A lysine on a loop of the target, a recombinase domain-containing protein from Piscirickettsiaceae, stands out at this site because it serves as both a charged partner and a packing surface. The binder facing it is a helical miniprotein of 64 residues. All structures and binding changes described here are computed predictions, not laboratory observations.

Target sequence: MKKALEKWMQQNPEKSMSRGRKSRFTEFETELVELLKAGYTTQKVAQYLNEVEKVPFKKKDGKFVVAALSNYLRDLSEKHGIVRKRGRAAISS

Starting binder: SMALIAIYNHAERLKSLLPPGDPDYLRATDVFDRYLRGEISAKDATDQLDEAEPFVEAKAAARQ

Folding the sequences together gives this model.
Amino acid sequence: MKKALEKWMQQNPEKSMSRGRKSRFTEFETELVELLKAGYTTQKVAQYLNEVEKVPFKKKDGKFVVAALSNYLRDLSEKHGIVRKRGRAAISS
Amino acid sequence: SMALIAIYNHAERLKSLLPPGDPDYLRATDVFDRYLRGEISAKDATDQLDEAEPFVEAKAAARQ
């Protein structure tokens, strides 16, 4: 990796990679990649993490509060080149 | 300012459950600092702290 790129990344990680920047969801990366590839929504991913991995989530108005998880899944999709359903509307299989 | 006080108190409560070096302590500090700098909205800051809360509480309970 070029030093200029490394320096740029260091100057810009605070939008997604500040101090304390490793997501609490990093330990589930492999499972989350598979769920994203399978087309699960963020709420379904939260349900998996809650029910199977025992990650506690708060609910408001019947939905999991998922701000950090949503950000993590977006970044993970970009990193792995996964196109989520919103980008390819209506392909049912 | 009522949002500022609420977000500050929420972040400080979560931080009080953790040692200062804990990643979740640092994340709560960052959420407040980003809100204070205008980088995220009050709603975004509140949502991030609300999301972190049960995780922090479970971690703190497991320690003691």
């Amino acid at each position: 990796m070029k030093k200029a790129l490394e320096k740029w990344m260091q100057q810009n990680p605070e939008k997604s990679m500040s101090r304390g920047r490793k997501s609490r969801f990093t330990e589930f990366e492999t499972e989350l990649v598979e769920l994203l590839k399978a087309g699960y929504t963020t709420q379904k991913v939260a349900q998996y993490l809650n029910e199977v991995e025992k990650v506690p989530f708060k609910k408001k108005d019947g939905k999991f509060v998922v701000a950090a998880l949503s950000n993590y899944l977006r970044d993970l999709s970009e990193k792995h080149g996964i196109v989520r359903k919103r980008g390819r509307a209506a392909i049912s299989s | 300012s009522m949002a500022l006080i609420a977000i500050y108190n929420h972040a400080e409560r979560l931080k009080s459950l953790l040692p200062p070096g804990d990643p979740d302590y640092l994340r709560a500090t960052d959420v407040f600092d980003r809100y204070l700098r205008g980088e995220i909205s009050a709603k975004d800051a509140t949502d991030q702290l609300d999301e972190a809360e049960p995780f922090v509480e479970a971690k703190a309970a497991a320690r003691q």

That lysine is K58. From binder helix 3, D50 and E53 form salt bridges with it and P54 rests against it, while E51 hydrogen-bonds to the target backbone at A67, A68 and L69. Helix 2 faces a basic target loop running from R19 to R24. Each step makes substitutions in the incumbent, the best design so far.

## Step 1: R27D and Q48Y

Variant R27D/Q48Y, modelled against the target, shows a gain in affinity. On helix 2, R27 hydrogen-bonds to the backbone of target K22 but sits near the like charge of R24; D27 instead forms salt bridges with target R21 and R24. On helix 3, Q48 only grazes target A67, whereas Y48 lies against R21, A67 and A68 and hydrogen-bonds to N71. Either change could account for the gain, and both are carried forward.

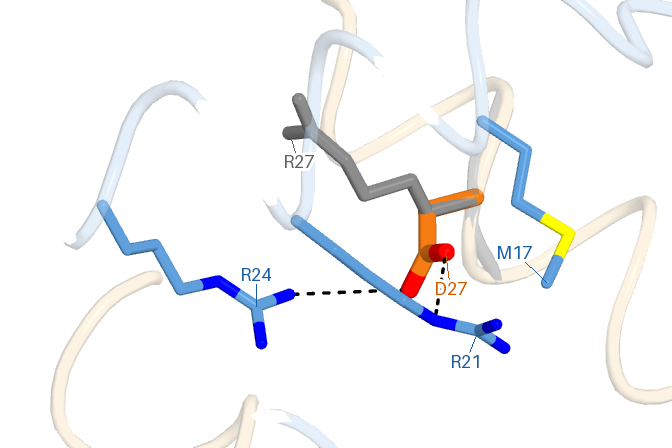
R27D near target M17, R21 and R24, with the old binder laid onto the new pose; the old side chain is gray, the new orange and target residues blue. The close-ups each come from a single predicted structure, whose polar contacts are dashed; the text counts only contacts that most of the models share.

## Step 2: D27N and A58I

For D27N/A58I, the predicted result is a loss of binding relative to the incumbent. Neutral N27 gives up the salt bridges to target R21 and R24, and the binder shifts. On helix 3, I58 packs against target P56, which alanine hardly reaches. The lost charge pairing plausibly outweighs the added packing, and neither substitution is kept.

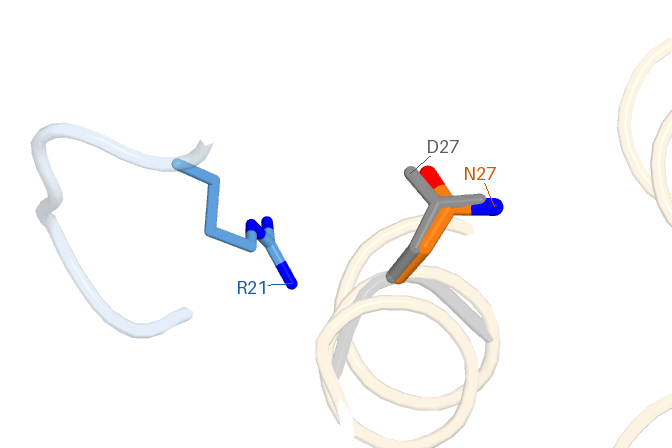
D27N beside target R21, with the old binder laid onto the new pose.

## Step 3: L26E

L26E, compared with the incumbent, is predicted to enhance affinity. In the incumbent, this helix 2 leucine has no lasting partner, whereas glutamate forms a salt bridge with target R19. Binder P23 also gains packing against R19 and a backbone hydrogen bond to target G20. The added acid appears to help hold the basic loop, and E26 is retained.

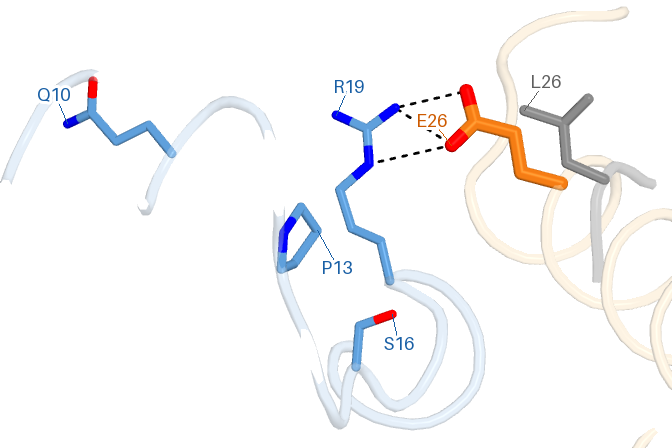
L26E with target Q10, P13, S16 and R19.

## Step 4: P23D and D47W

Incorporating P23D and D47W is expected to reduce affinity sharply. The pair removes the helix 2 proline that meets target R19 and G20, and puts a bulky indole on helix 3, where D47 skims target V65 and A67. No reliable bound arrangement emerges, so the cause cannot be assigned. The incumbent stands.

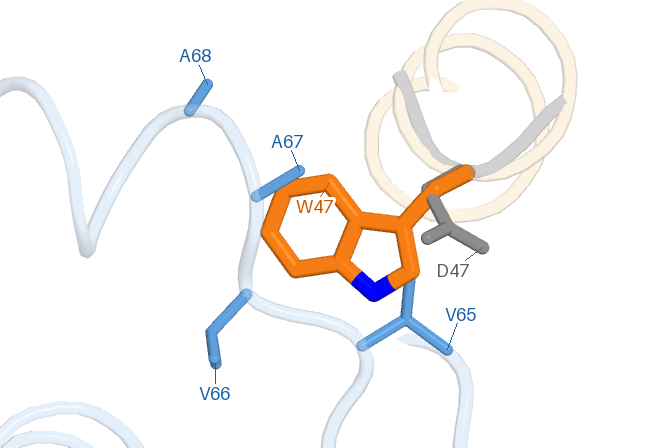
D47W near target V65 to A68, with the variant laid onto the earlier pose.

## Step 5: D50W and P54R

Variant D50W/P54R shows a large computed loss in affinity and is set aside. D50 pairs with target K58 and K60, and P54 fits against target P56, F57 and K58. The variant cannot be placed with confidence, but removing an acid and adding a base beside these lysines probably spoils the charge match.

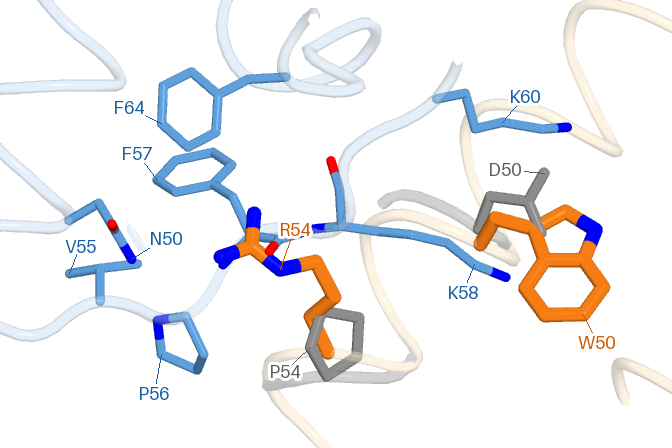
D50W and P54R near target P56, F57, K58 and K60, overlaid on the earlier pose.

## Step 6: E51K and A52L

With E51K/A52L, predicted binding falls far below the incumbent's. Binder A52 only brushes target R24, but E51 hydrogen-bonds to the backbone of A67 to L69, where a target helix begins. Backbone NH groups in such places suit a carboxylate, and a lysine side chain cannot accept their hydrogen bonds. This is a likely cause, though the variant's placement is uncertain. Both substitutions are dropped.

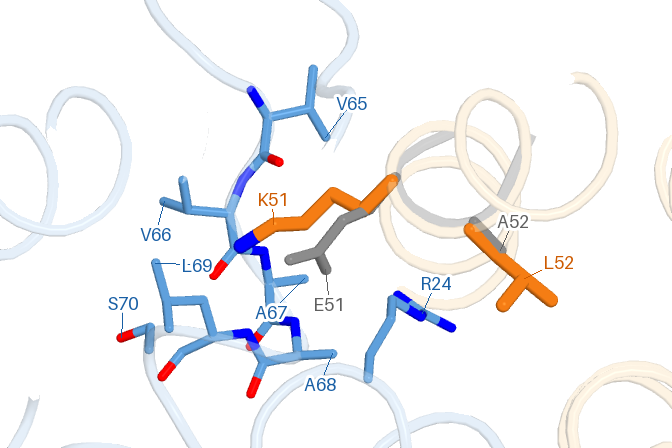
E51K and A52L near target R24 and V65 to S70, overlaid on the earlier pose.

## Step 7: V31A and D50S

V31A/D50S is predicted to reduce affinity greatly and is not kept. V31, on helix 2, makes only glancing contact with target R21, whereas D50 bridges to target K58 and K60. No dependable complex results. Serine's lack of charge is the readier explanation, although the smaller side chain at 31 may contribute.

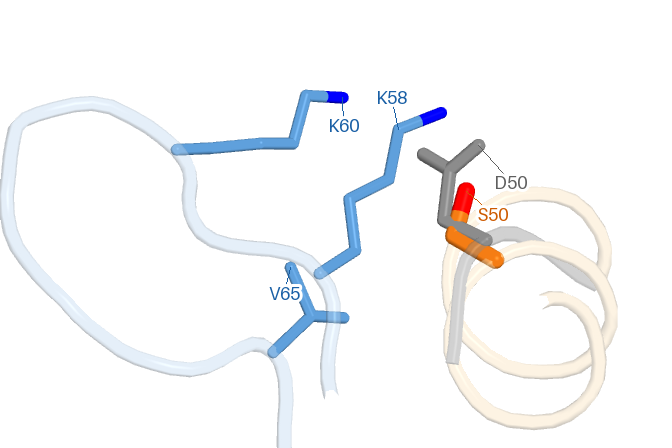
D50S near target K58, K60 and V65, overlaid on the earlier pose.

## Step 8: P23H

Introducing P23H is expected to lower affinity. Histidine packs against target K22 in place of proline's contacts with R19 and G20. The binder shifts: E26 loses its salt bridge to target R19, and D27 loses its hydrogen bond to target S18 and its packing against R21. The new contact seems too little compensation, so proline stays.

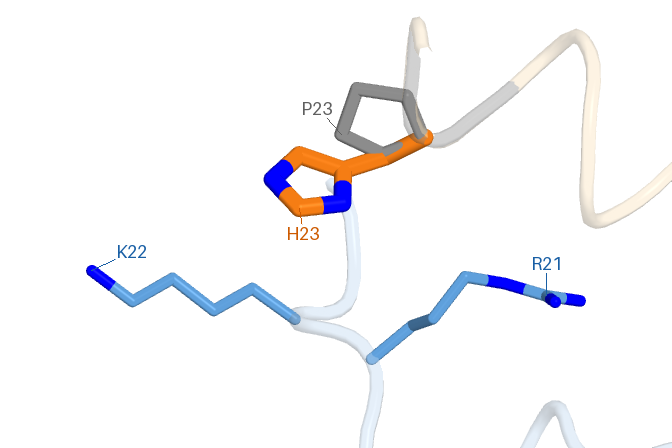
P23H near target R21 and K22, with the old binder laid onto the new pose.

## Step 9: D27T

Variant D27T, modelled against the target, loses affinity. In the incumbent, D27 hydrogen-bonds to target S18 and pairs with R21 and R24; threonine instead rests on G20 and bonds to its backbone. Binder D30 also loses a salt bridge to R21, although it and R34 gain contact with target M17. This lone substitution supports a preference for negative charge at 27, and aspartate remains.

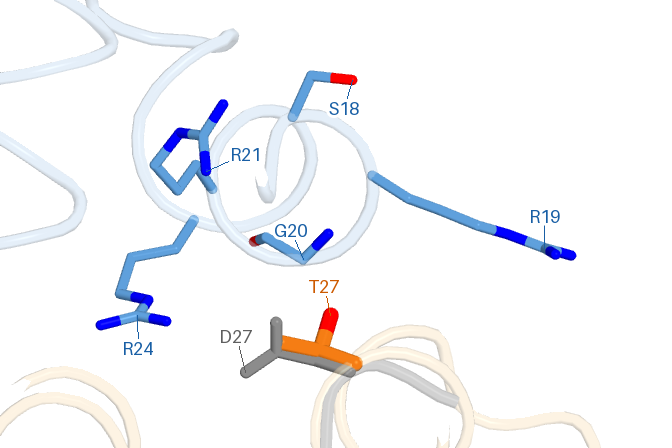
D27T with target S18 to R21 and R24.

## Step 10: P23R

For P23R, the predicted result is a gain in binding over the incumbent. Proline's contacts with target R19 and G20 give way to packing along R21, S23 and R24. As the binder shifts, E26 trades its salt bridge to target R19 for packing against R21, and D27 loses its S18 hydrogen bond and R21 packing. Charge alone would argue against arginine beside a basic loop, so its long reach may be what helps. Binder R23 is carried forward.

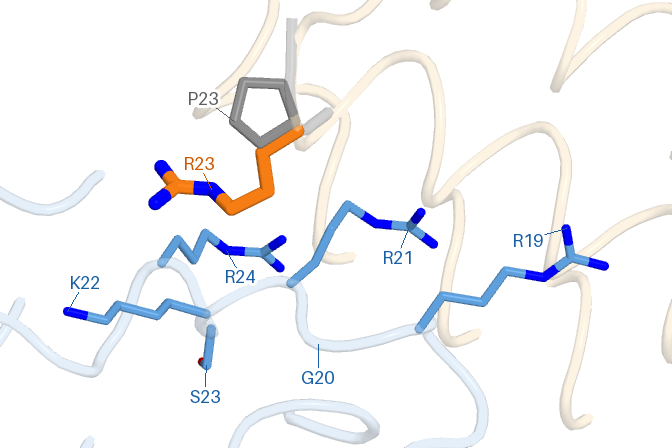
P23R beside target residues R19 to R24.

## Step 11: Y48F

Y48F, compared with the incumbent, is predicted to weaken binding greatly. Phenylalanine preserves the ring's packing against target A67 and A68 but lacks the hydroxyl that bonds to N71. Because only that group is removed, the result points to the hydrogen bond as an important contribution. Tyrosine is retained.

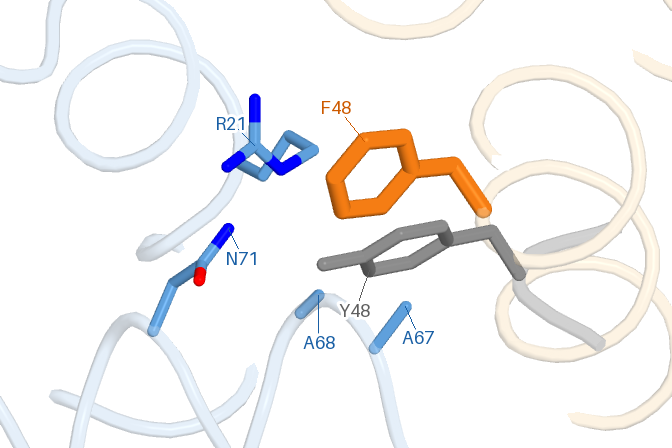
Y48F with target R21, A67, A68 and N71.

## Step 12: R23E and D50Q

Incorporating R23E and D50Q is expected to cut affinity severely. One replaces the arginine lying along target R21, S23 and R24; the other neutralizes the partner of target K58 and K60. With both helices altered and no trustworthy bound structure, their effects cannot be separated. Neither is adopted.

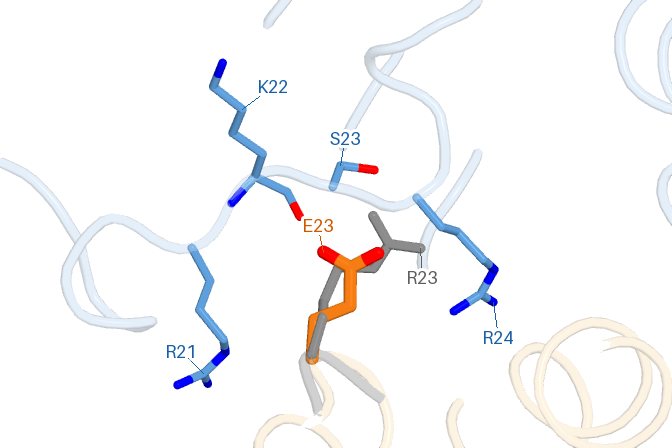
R23E near target R21 to R24, overlaid on the earlier pose.

## Step 13: D47L

Variant D47L shows a large predicted loss in affinity, leaving the incumbent in place. D47 is only in marginal contact with target V65 and A67, yet the leucine variant has no well-defined position on the target. The contacts do not explain so large an effect.

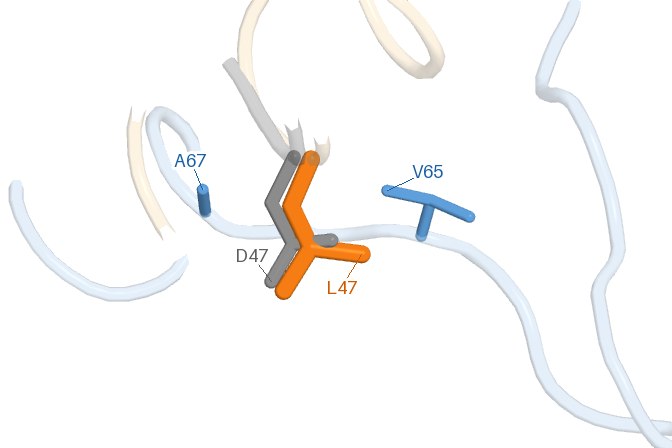
D47L near target V65 and A67, overlaid on the earlier pose.

## Step 14: Y48M and F55L

For Y48M/F55L, computed binding is far weaker than the incumbent's. Helix 3 loses the ring and hydroxyl that engage target A67, A68 and N71, along with the ring that lies against target R24 and P56. The new contacts are uncertain. Loss of the hydroxyl could suffice, as Y48F suggests, so the cost of F55L is unknown. Both aromatics stay.

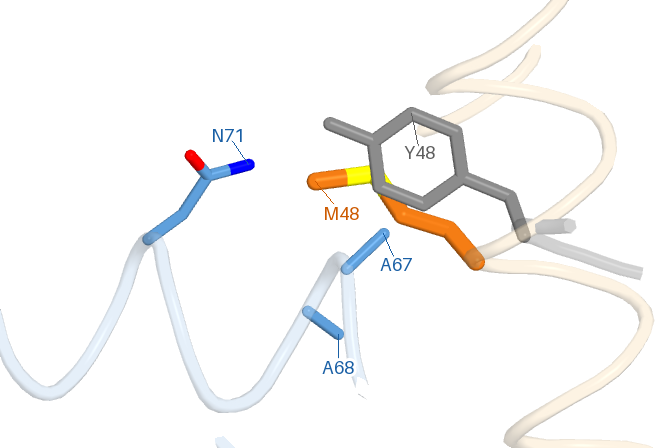
Y48M with target A67, A68 and N71.

## Step 15: D30Y and D50G

D30Y/D50G is predicted to reduce affinity steeply and is discarded. Each substitution removes an acid from a salt bridge: D30, on helix 2, pairs with target R21, and D50 with target K58 and K60. Glycine may also loosen helix 3. Without a credible bound arrangement, these remain possible causes only.

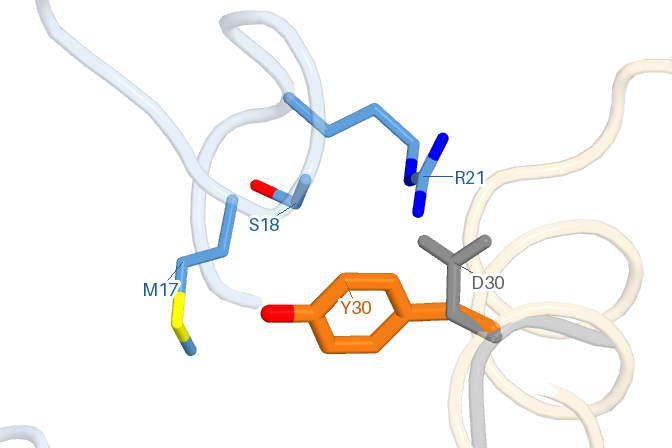
D30Y near target M17, S18 and R21, overlaid on the earlier pose.

## Step 16: E26Q and D47E

Introducing E26Q and D47E is expected to lower affinity greatly. Q26 loses glutamate's packing against target R21, and binder R23 loses contact with target R24. E47, like aspartate, merely skims target V65 and A67. The visible losses lie on helix 2, but that does not clear D47E, and neither substitution is kept.

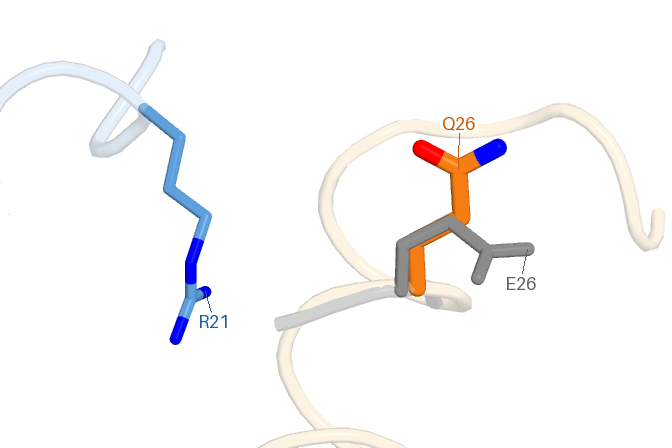
E26Q beside target R21.

## Step 17: D50S and A52G

Variant D50S/A52G suffers a large modelled loss in affinity, and its placement is unresolved. Serine cannot replace the salt bridges to target K58 and K60, while glycine at 52, where alanine scarcely meets target R24, may destabilize helix 3. Every variant lacking D50 fares badly, which implicates the acid, although none alters it alone. The incumbent is unchanged.

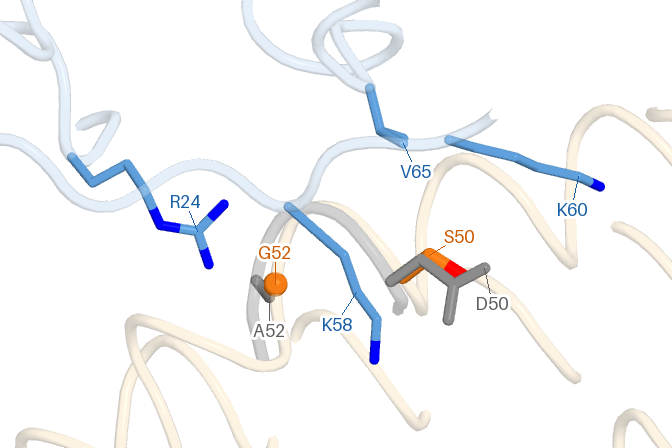
D50S and A52G with target R24, K58, K60 and V65.

## Step 18: H10Y and D47L

For H10Y/D47L, the predicted result is a gain in binding over the incumbent. On helix 1, H10 has no stable target contact, whereas Y10 hydrogen-bonds to target K58. L47 exchanges aspartate's faint contacts with target V65 and A67 for hydrophobic packing against I91. The interface also spreads: binder Y8 meets target M9, binder I40 meets target S92, and binder R34 bonds to the backbone of target S93.

D47L alone does badly on the same incumbent in step 13, so Y10 makes the difference, perhaps by steadying an arrangement in which leucine can reach I91. Whether Y10 would help without L47 is untested. Both are carried forward.

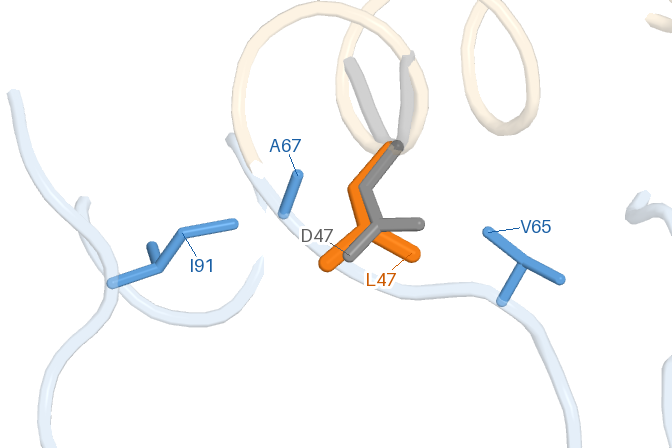
D47L with target V65, A67 and I91, the old binder laid onto the new pose.

## Step 19: E39S

E39S, compared with the incumbent, is predicted to leave affinity about the same. At this binder loop position, either side chain only grazes target S92. Binder S1, Y8 and D33 lose contacts with target E6, M1 and E14, respectively, apparently at little net cost. The incumbent keeps E39.

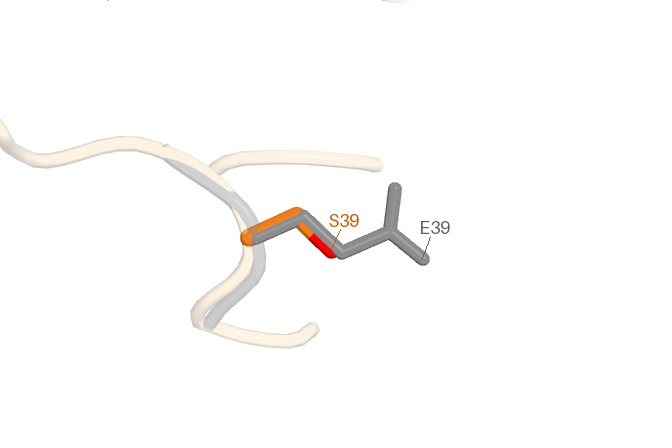
E39S, with no target residue close enough to be drawn.

## The resulting design

The best design is that of step 18. It carries H10Y, P23R, L26E, R27D, D47L and Q48Y, has a confidently modelled interface, and is predicted to bind far better than the starting binder.

Final binder: SMALIAIYNYAERLKSLLPPGDRDYEDATDVFDRYLRGEISAKDATLYLDEAEPFVEAKAAARQ

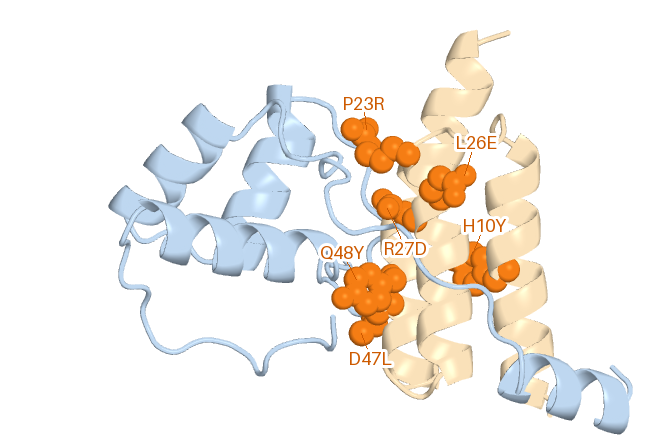
The whole final complex, with the target pale blue, the binder pale orange and side chains that differ from the start as orange spheres.

## What the target wants

The predictions favor acids facing both basic regions of the target. On helix 2, D24, D27 and D30 pair with target R24 or R21, with E26 packed alongside. Position 23 is the exception, where arginine does best among the residues tried. On helix 3, the favored pattern is D50 and E53 at the target lysines, a carboxylate at 51 for the backbone of target A67 to L69, and tyrosine at 48 to reach target N71. Binder P54 and F55 supply nonpolar packing around target P56. Leucine at 47 is favored only together with tyrosine at 10, a pairing that extends the interface toward both ends of the target chain.

The predictions argue most directly against replacing the acid at 27 with a neutral residue or removing the hydroxyl at 48. On the less certain evidence of paired substitutions, they also discourage replacing D50, putting an acid at 23, or placing positive charge at 51 or 54.